Researcher: What catches my eye on this target is a phenylalanine sitting out on a loop, an aromatic side chain a binder could cover. The target is a phage head-tail adaptor from Paracoccaceae, and the binder is a nanobody.
Target sequence: MIKADFYKPTITKGDYQEDILSWAHQFSSGVKTKTVTFKDILAAQQSVSDVSLLVYCRKNPNTMAIESNWQVELAGDRYEVNGIDANPSNRAEIILYCERVTP
Starting nanobody: QVQLQESGGGLVQAGSSLRLACAATGSDSIIVFFGWYRQAPGKQRGMVAIIKMDRKAYYADSVKGRFTISRDNAKNTVYLQMNSLKPEDTATYYCHAFAVPTDDDDPDQEQYWGQGTQVTVSS

Computed backbone of the complex, before any changes:
Amino acid sequence: MIKADFYKPTITKGDYQEDILSWAHQFSSGVKTKTVTFKDILAAQQSVSDVSLLVYCRKNPNTMAIESNWQVELAGDRYEVNGIDANPSNRAEIILYCERVTP
Amino acid sequence: QVQLQESGGGLVQAGSSLRLACAATGSDSIIVFFGWYRQAPGKQRGMVAIIKMDRKAYYADSVKGRFTISRDNAKNTVYLQMNSLKPEDTATYYCHAFAVPTDDDDPDQEQYWGQGTQVTVSS
């Protein structure tokens, strides 16, 4: 179990009506991670530039609120939530597909 | 454990449009990529379009601006909207999926291919 911090994107208007993106901390949770490993193929080569994880969260009201484009911080790195598997077949977990955010 | 079923191919005249669909069914996997590939007789199979789970898409130069790939993550289905079809687009079109098992104990990623659907574009 690794501590993960979850952030929701928040858009506000600047002085000139421009969108300003900020990240609002929502909650922390213990998670498990699995590094996504790609075999050598043309499609996988196009995605190799990003570090990808499966993030396993306990299903609860906090984690059930996670949406695509939220970010999660764990082990000193920041990741974007690109996909969510909220498996209805009685898993006690939610599985997130995440890609590392480059500064 | 993932099965891919293509549909939507056919015979059309140049300048027409077609929409291909491919539904993925089966195992507990997250499909990271969907792709469309095509193969004309006597040629190697080539990439047409790829779409990631976040919906970023990549196209071969020969179809850019004419074809649009999209995906419905809730239905595990990928689509290829093909506009302004040319005779050079004649090929068997294959659905491709790159999937990662969600089970902790499963091996790493697997690739899957559909059986193919024929697209024929006449002059």
How does the starting design meet that phenylalanine?

Modeller: Numbering each chain sequentially from its first residue, it is the target's F38. The binder's V32 and F33 in CDR1 and F98 in CDR3 all pack on it. Around it lie charged target residues: K32 and K34 on one side, D85 and E99 on the other. The binder's D104 in CDR3 forms a salt bridge with K32, K52 in CDR2 forms one with E99, and D54 in CDR2 sits uncomfortably close to E99, acid against acid. Everything here is computed, not measured: the structures are models, and each verdict on binding is a prediction drawn from a modelled interface.

Researcher: The first round carries two CDR3 substitutions, P101E and Q111D. Is this variant worse at binding than the parent?

Modeller: Yes, it's predicted worse, so the parent stands. P101 gives the target's K34 a hydrogen bond through its backbone, while Q111 has no steady contact. The variant yields no pose worth trusting, so its contacts are unknown. An acid near a lysine sounds agreeable on charge alone, so the old contacts don't explain the drop, and the two substitutions can't be separated.

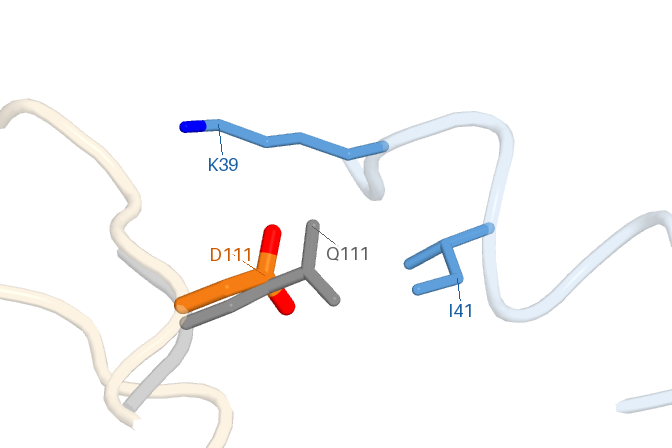
Q111D in close-up, old side chain gray and new one orange, near the target's K39 and I41 in blue. The close-ups each come from a single predicted structure, whose polar contacts are dashed; a bond that most other predictions lack is treated as absent in the text.

Researcher: Next is T102S, also in CDR3. Is binding to the target preserved?

Modeller: No, it's predicted to be reduced, and the parent stays. T102 makes a backbone hydrogen bond to the target's Y56 and packs on I95. Serine keeps the hydroxyl but lacks threonine's methyl group, so a likely cost is lost packing against I95. That remains an inference, because the variant's pose is not reliable.

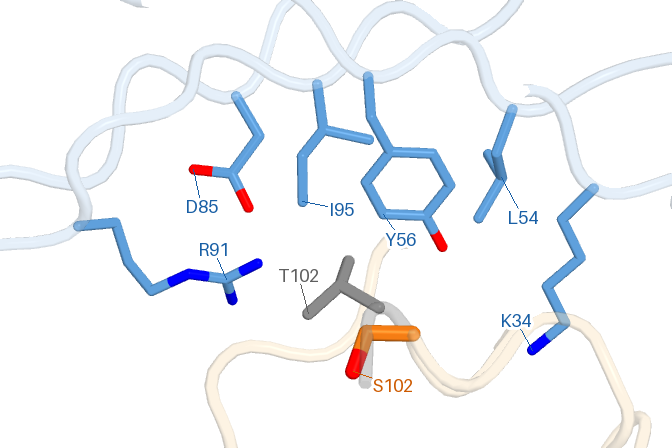
T102S, with the variant laid onto the earlier design's pose, near the target's Y56, D85 and I95.

Researcher: This round combines V32P in CDR1, Y58Q in CDR2 and Q111E in CDR3. Would ordering it give me a better binder than the parent?

Modeller: No, a much worse binder, by prediction; the parent is unchanged. V32 packs on the target's F38 and Y97, whereas Y58 only grazes Q46 and Q111 touches nothing steadily. V32 therefore has the most to lose, but no dependable pose emerges and the three changes arrive together, so the blame can't be assigned.

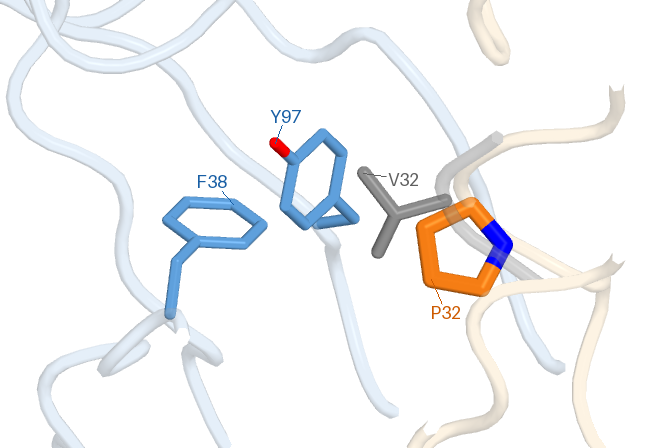
V32P, with the variant laid onto the earlier design's pose, near the target's F38 and Y97.

Researcher: Now F33V in CDR1, with D104G and D108Q in CDR3. In which direction does this set push binding?

Modeller: Nowhere, as predicted; it stays level, and the parent is kept. V33 still packs on the target's F38 and adds I41, probably because valine, though smaller, is still hydrophobic. G104 gives up the salt bridge with K32 and merely brushes K32, K34, Y56 and E93. Position 108 has no steady contact before or after. The pose shifts too: K52 now packs on F38, while Q109 stops packing on T37. Gains and losses may offset each other, but the set can't say which matter.

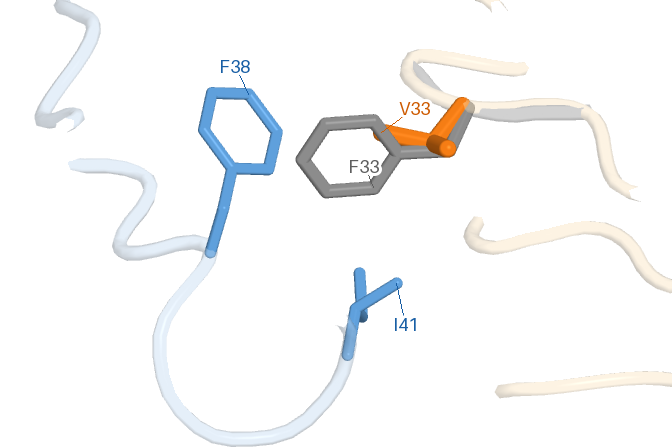
F33V, with the old binder laid onto the new pose, near the target's F38 and I41.

Researcher: The next set is F33S in CDR1, with T102H and Q109V in CDR3. If adopted, would it be worth keeping for binding purposes?

Modeller: No, binding is predicted to decline with it, and the parent remains. F33 packs on the target's F38, T102 packs on I95 and bonds to Y56 through its backbone, and Q109's side chain hydrogen-bonds to the backbone of T37. Serine is small and polar where F38 favors a hydrophobic partner, and valine can't replace glutamine's side-chain hydrogen bond. Either could contribute, as could the histidine; without a reliable pose, the round doesn't tell.

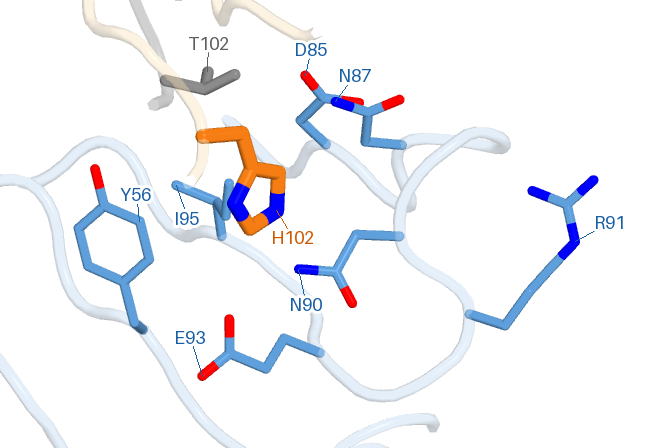
T102H in close-up, near the target's Y56, D85, N87 and I95.

Researcher: Y58R, in CDR2, comes alone. Is this variant worse at binding than the parent?

Modeller: Yes, predicted worse, so it isn't carried forward. Y58 hardly meets the target, with only a glancing touch on Q46, and the arginine variant gives no trustworthy pose. So slight a contact doesn't explain the decline.

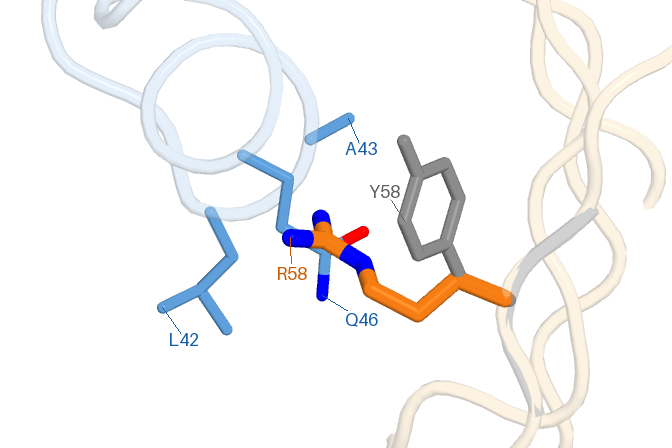
Y58R, with the variant laid onto the earlier design's pose, near the target's L42, A43 and Q46.

Researcher: Q111A returns to the end of CDR3. Is binding to the target preserved?

Modeller: Yes, essentially preserved, according to the prediction, and the parent stays. Q111 has no steady contact to lose, and A111 only skims the target's D40. Elsewhere, I50 picks up packing on Q46 and H96 on L42, and D54 no longer crowds E99, yet none of this lifts the prediction.

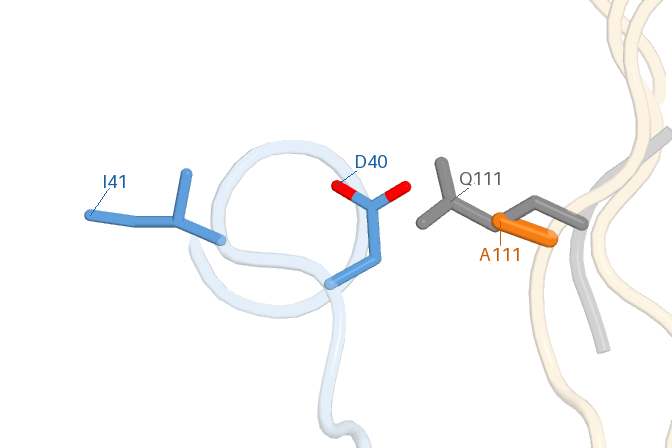
Q111A in close-up, near the target's D40 and I41.

Researcher: P101L is another single CDR3 substitution. Would ordering it give me a better binder than the parent?

Modeller: No, an equivalent one is expected, and the parent is retained. The backbone hydrogen bond from position 101 to the target's K34 disappears, and L101 just grazes L54. D104 also loses its salt bridge with K32, while T102 gains a hydrogen bond to D85. The interface seems to tolerate this rearrangement.

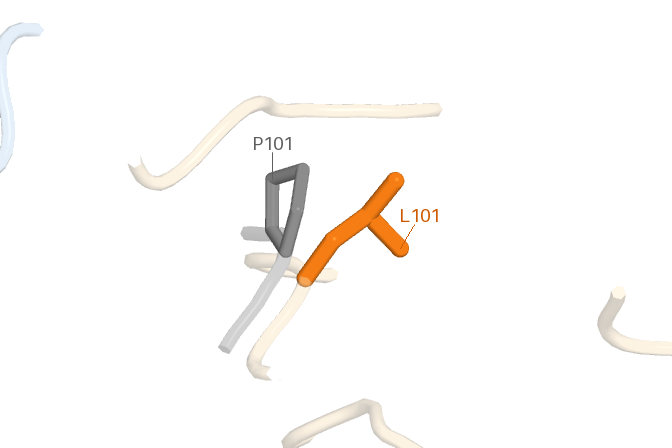
P101L in close-up; no target residue is close enough to be drawn.

Researcher: D104K reverses the charge in CDR3. In which direction does it push binding?

Modeller: Upward, by prediction, so K104 enters the parent. D104 had a salt bridge with the target's K32 and packed on Y56. K104 packs on both and forms a salt bridge with E93 instead. The opposite charge of E93 probably helps lysine settle here, despite K32 nearby. Q109's side chain also gains a hydrogen bond to the backbone of T35.

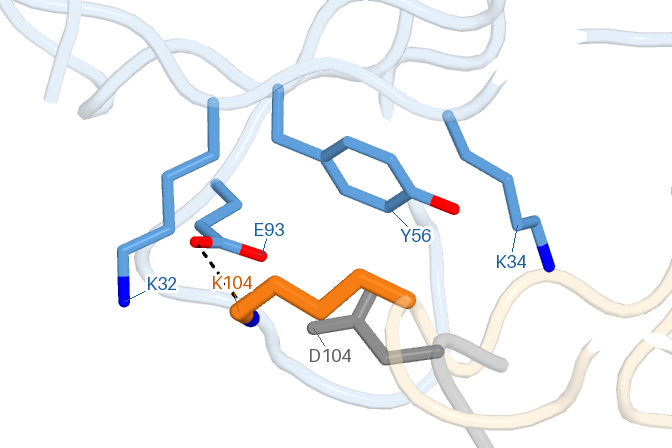
D104K in close-up, near the target's K32, K34, Y56 and E93.

Researcher: On that parent, the next round pairs M53R in CDR2 with K104Y in CDR3. If adopted, would the pair be worth keeping for binding purposes?

Modeller: Yes, binding is predicted to improve with it, and both join the parent. M53 packed on the target's G83 and Y97; R53 keeps Y97 and adds a salt bridge with D85, a natural match of charges. Y104 gives up the salt bridge with E93 but packs on K32, T33, K34 and Y56. Its side chain hydrogen-bonds to the backbone of T33, and its own backbone bonds to K34. Both positions gain contacts, so the credit stays shared.

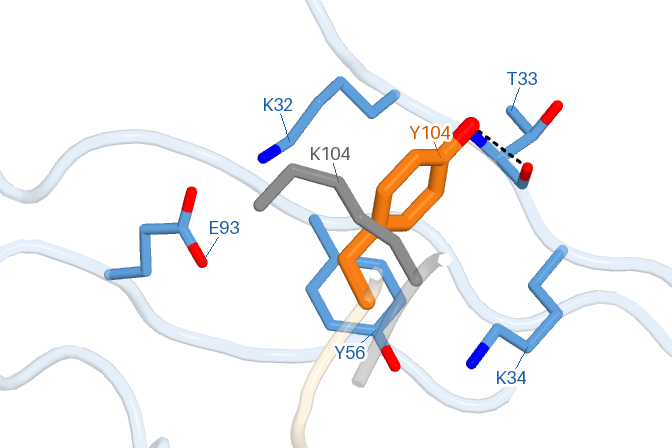
K104Y in close-up, near the target's K32, T33, K34, Y56 and E93.

Researcher: Y58G strips a CDR2 side chain away entirely. Is this variant worse at binding than the parent?

Modeller: No, they're predicted to be comparable, so Y58 stays. In this parent Y58 packs on the target's Q46, and G58 touches nothing steadily. That contact seems to carry little weight.

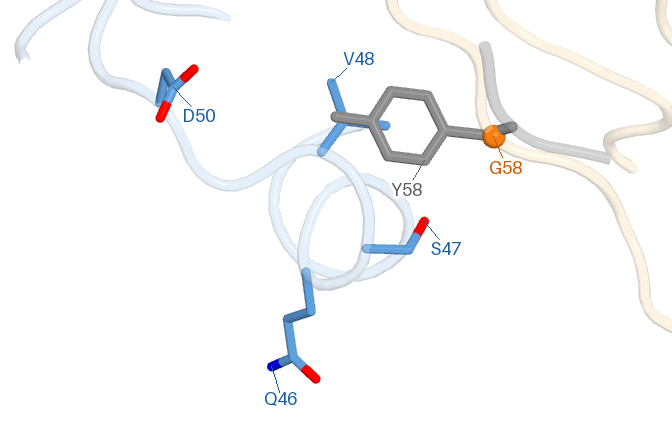
Y58G in close-up, near the target's Q46, S47, V48 and D50.

Researcher: D54S swaps an acid in CDR2 for a small polar residue. Is binding to the target preserved?

Modeller: Preserved and improved, the prediction says, and S54 joins the parent. D54 packs on the target's N82 and E99, but its negative charge sits beside E99's. S54 still packs on N82 and makes a hydrogen bond to E99. Relief from that repulsion is the likely reason, even though T102 and D103 lose hydrogen bonds to N87 and S89.

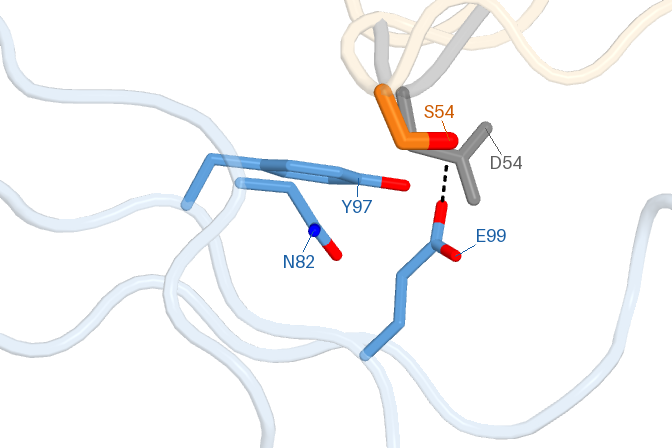
D54S in close-up, near the target's N82, Y97 and E99.

Researcher: Now K52M and S54R in CDR2, with Q109Y in CDR3. Would ordering this set give me a better binder than the parent?

Modeller: No, a far worse binder is predicted, and the parent holds. R54 does form salt bridges with the target's E80 and E99. M52 leaves E99 to pack on F38, and Y109 only brushes V36 and T37 where Q109's side chain had hydrogen bonds to the backbone of T35 and T37. The pose shifts as well, and D28 loses P88. Losing Q109's polar contacts may hurt, but the set doesn't isolate it; the new salt bridges evidently don't make up the difference.

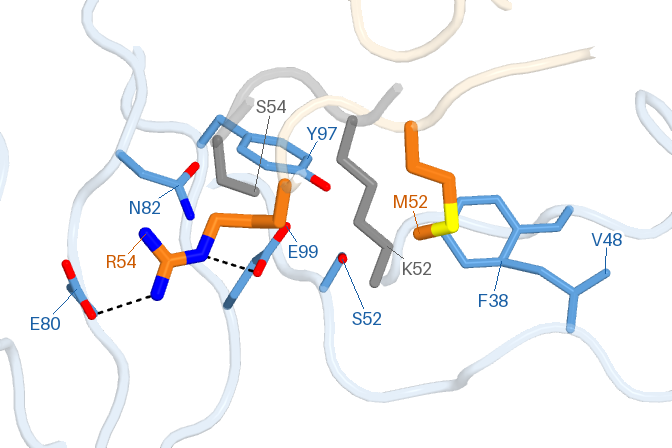
S54R and K52M in close-up, near the target's F38, E80, N82 and E99.

Researcher: Y58F in CDR2 and P101E in CDR3 come together. In which direction do they push binding?

Modeller: Downward, and by a large margin, in the prediction; neither is kept. F58 gains packing on the target's V48. P101 loses its backbone hydrogen bonds to K34 and Y56, and E101 merely skirts L54. A charged side chain probably suits hydrophobic L54 poorly. P101E has now appeared in two losing combinations, which is suggestive but not proof. The pose shifts here too.

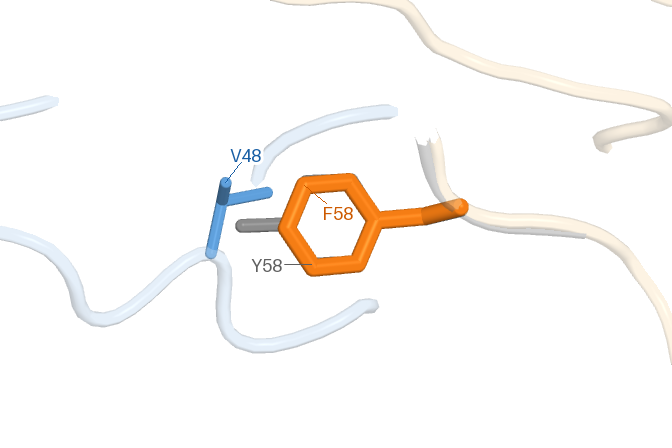
Y58F, with the old binder laid onto the new pose, near the target's V48.

Researcher: The next pair is I30V in CDR1 and T102V in CDR3. If adopted, would it be worth keeping for binding purposes?

Modeller: Not especially; predicted binding barely changes, and the parent stays. I30 packs on the target's L54, D85 and I95, while V30 keeps only L54. V102 retains the backbone hydrogen bond to Y56 and the packing on I95, but loses P88. Valine is hydrophobic at both positions, which probably softens the losses.

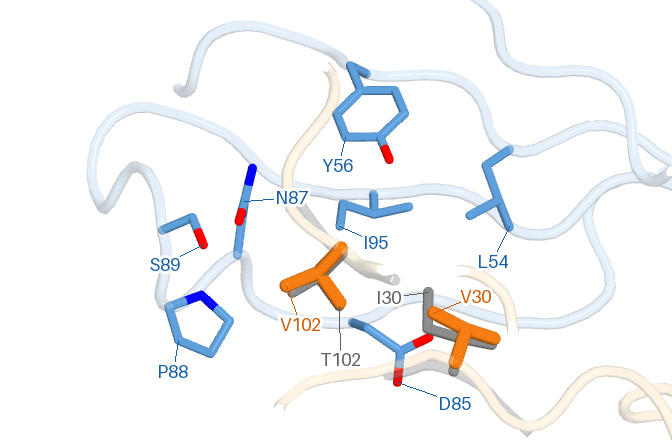
T102V and I30V in close-up, near the target's L54, Y56, D85, P88 and I95.

Researcher: This set is F33L in CDR1, with I50W and Y58A in CDR2. Is the variant worse at binding than the parent?

Modeller: No, it's predicted to be better, and all three substitutions enter the parent. L33 packs on the target's F38, as F33 did, and adds L42. I50 had no steady contact, whereas W50 packs on L42 and Q45. A58 just touches Q45. The broad, aromatic tryptophan plausibly covers surface that isoleucine left open, but this round alone doesn't divide the credit.

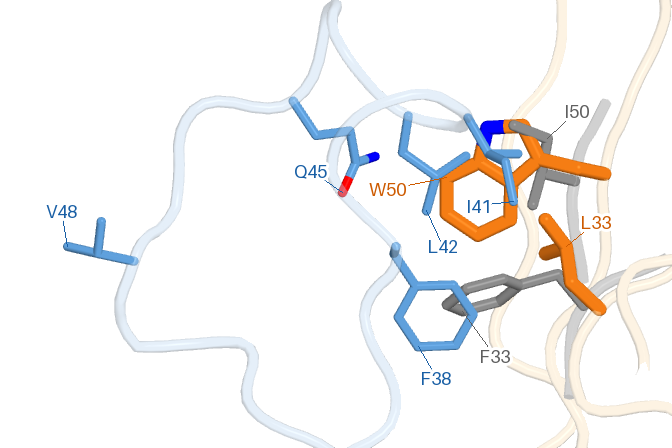
F33L and I50W in close-up, near the target's F38, I41, L42 and Q45.

Researcher: D28W puts a large aromatic residue in CDR1. Is binding to the target preserved?

Modeller: Yes, essentially preserved, by prediction, so D28 stays. Both residues pack on the target's P88, and the extra size brings no further contact of its own. V100 gains packing on V36, with no visible benefit overall.

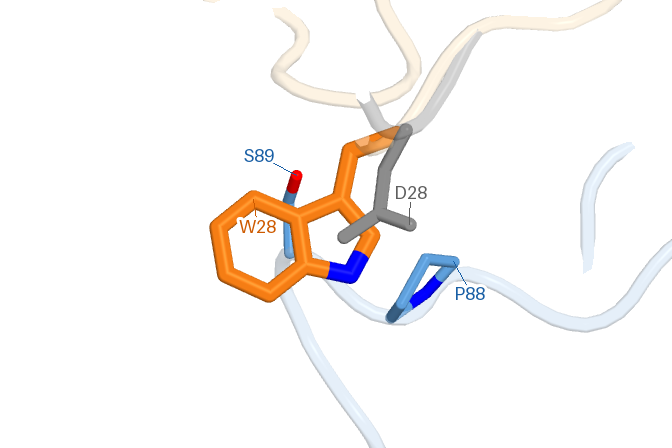
D28W in close-up, near the target's P88 and S89.

Researcher: L33F restores the original CDR1 residue while W50 and A58 stay. Would ordering it give me a better binder than the parent?

Modeller: No, a worse binder is predicted, and L33 remains. F33 still packs on the target's F38 but swaps L42 for Q45. W50 loses L42, and K52 loses F38. The larger phenylalanine may crowd its neighbors. This isolates position 33: beside W50 and A58, leucine is favored.

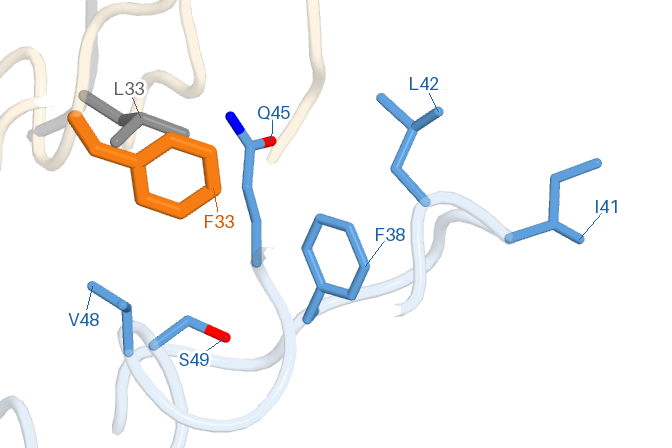
L33F in close-up, near the target's F38, I41, L42 and Q45.

Researcher: Which design does that leave as the overall best?

Modeller: The one carrying F33L, I50W, M53R, D54S, Y58A and D104Y, which is predicted to bind far better than the start.
Final design: QVQLQESGGGLVQAGSSLRLACAATGSDSIIVLFGWYRQAPGKQRGMVAWIKRSRKAAYADSVKGRFTISRDNAKNTVYLQMNSLKPEDTATYYCHAFAVPTDYDDPDQEQYWGQGTQVTVSS

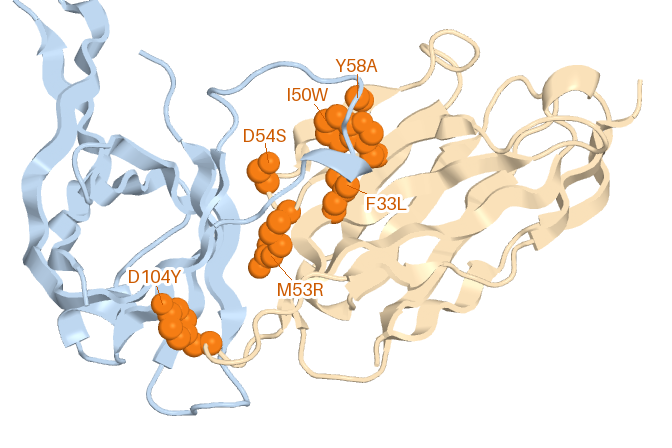
The whole final complex, target pale blue and binder pale orange, with the side chains that differ from the start as orange spheres.

Researcher: What, then, does this target want from a binder?

Modeller: The predictions favor a hydrophobic patch over F38 and L42, flanked by polar contacts matched to the target's charges. In CDR1, keep V32 and a hydrophobic residue at 33, with leucine preferred beside W50. The sets containing V32P and F33S both lose, though neither change is isolated.

In CDR2, tryptophan at 50 reaches L42 and Q45, and arginine at 53 pairs with D85, though each arrived with other changes. At 54, avoid an acid facing E99; serine is favored on its own evidence. Position 58 needs little, since glycine is tolerated, but arginine is not.

In CDR3, lysine at 104 beats aspartate, and the later tyrosine, introduced with R53, spreads over K32, K34 and Y56. Position 102 wants a compact side chain that keeps its packing on I95: threonine fits, valine seems tolerated, and serine falls short. Leucine can replace P101, but glutamate there is best avoided, with some doubt because it never came alone. Keep Q109 for its hydrogen bonds to the target's backbone; both replacements sit in losing sets. Whether any of this holds in a real binding experiment is still unknown.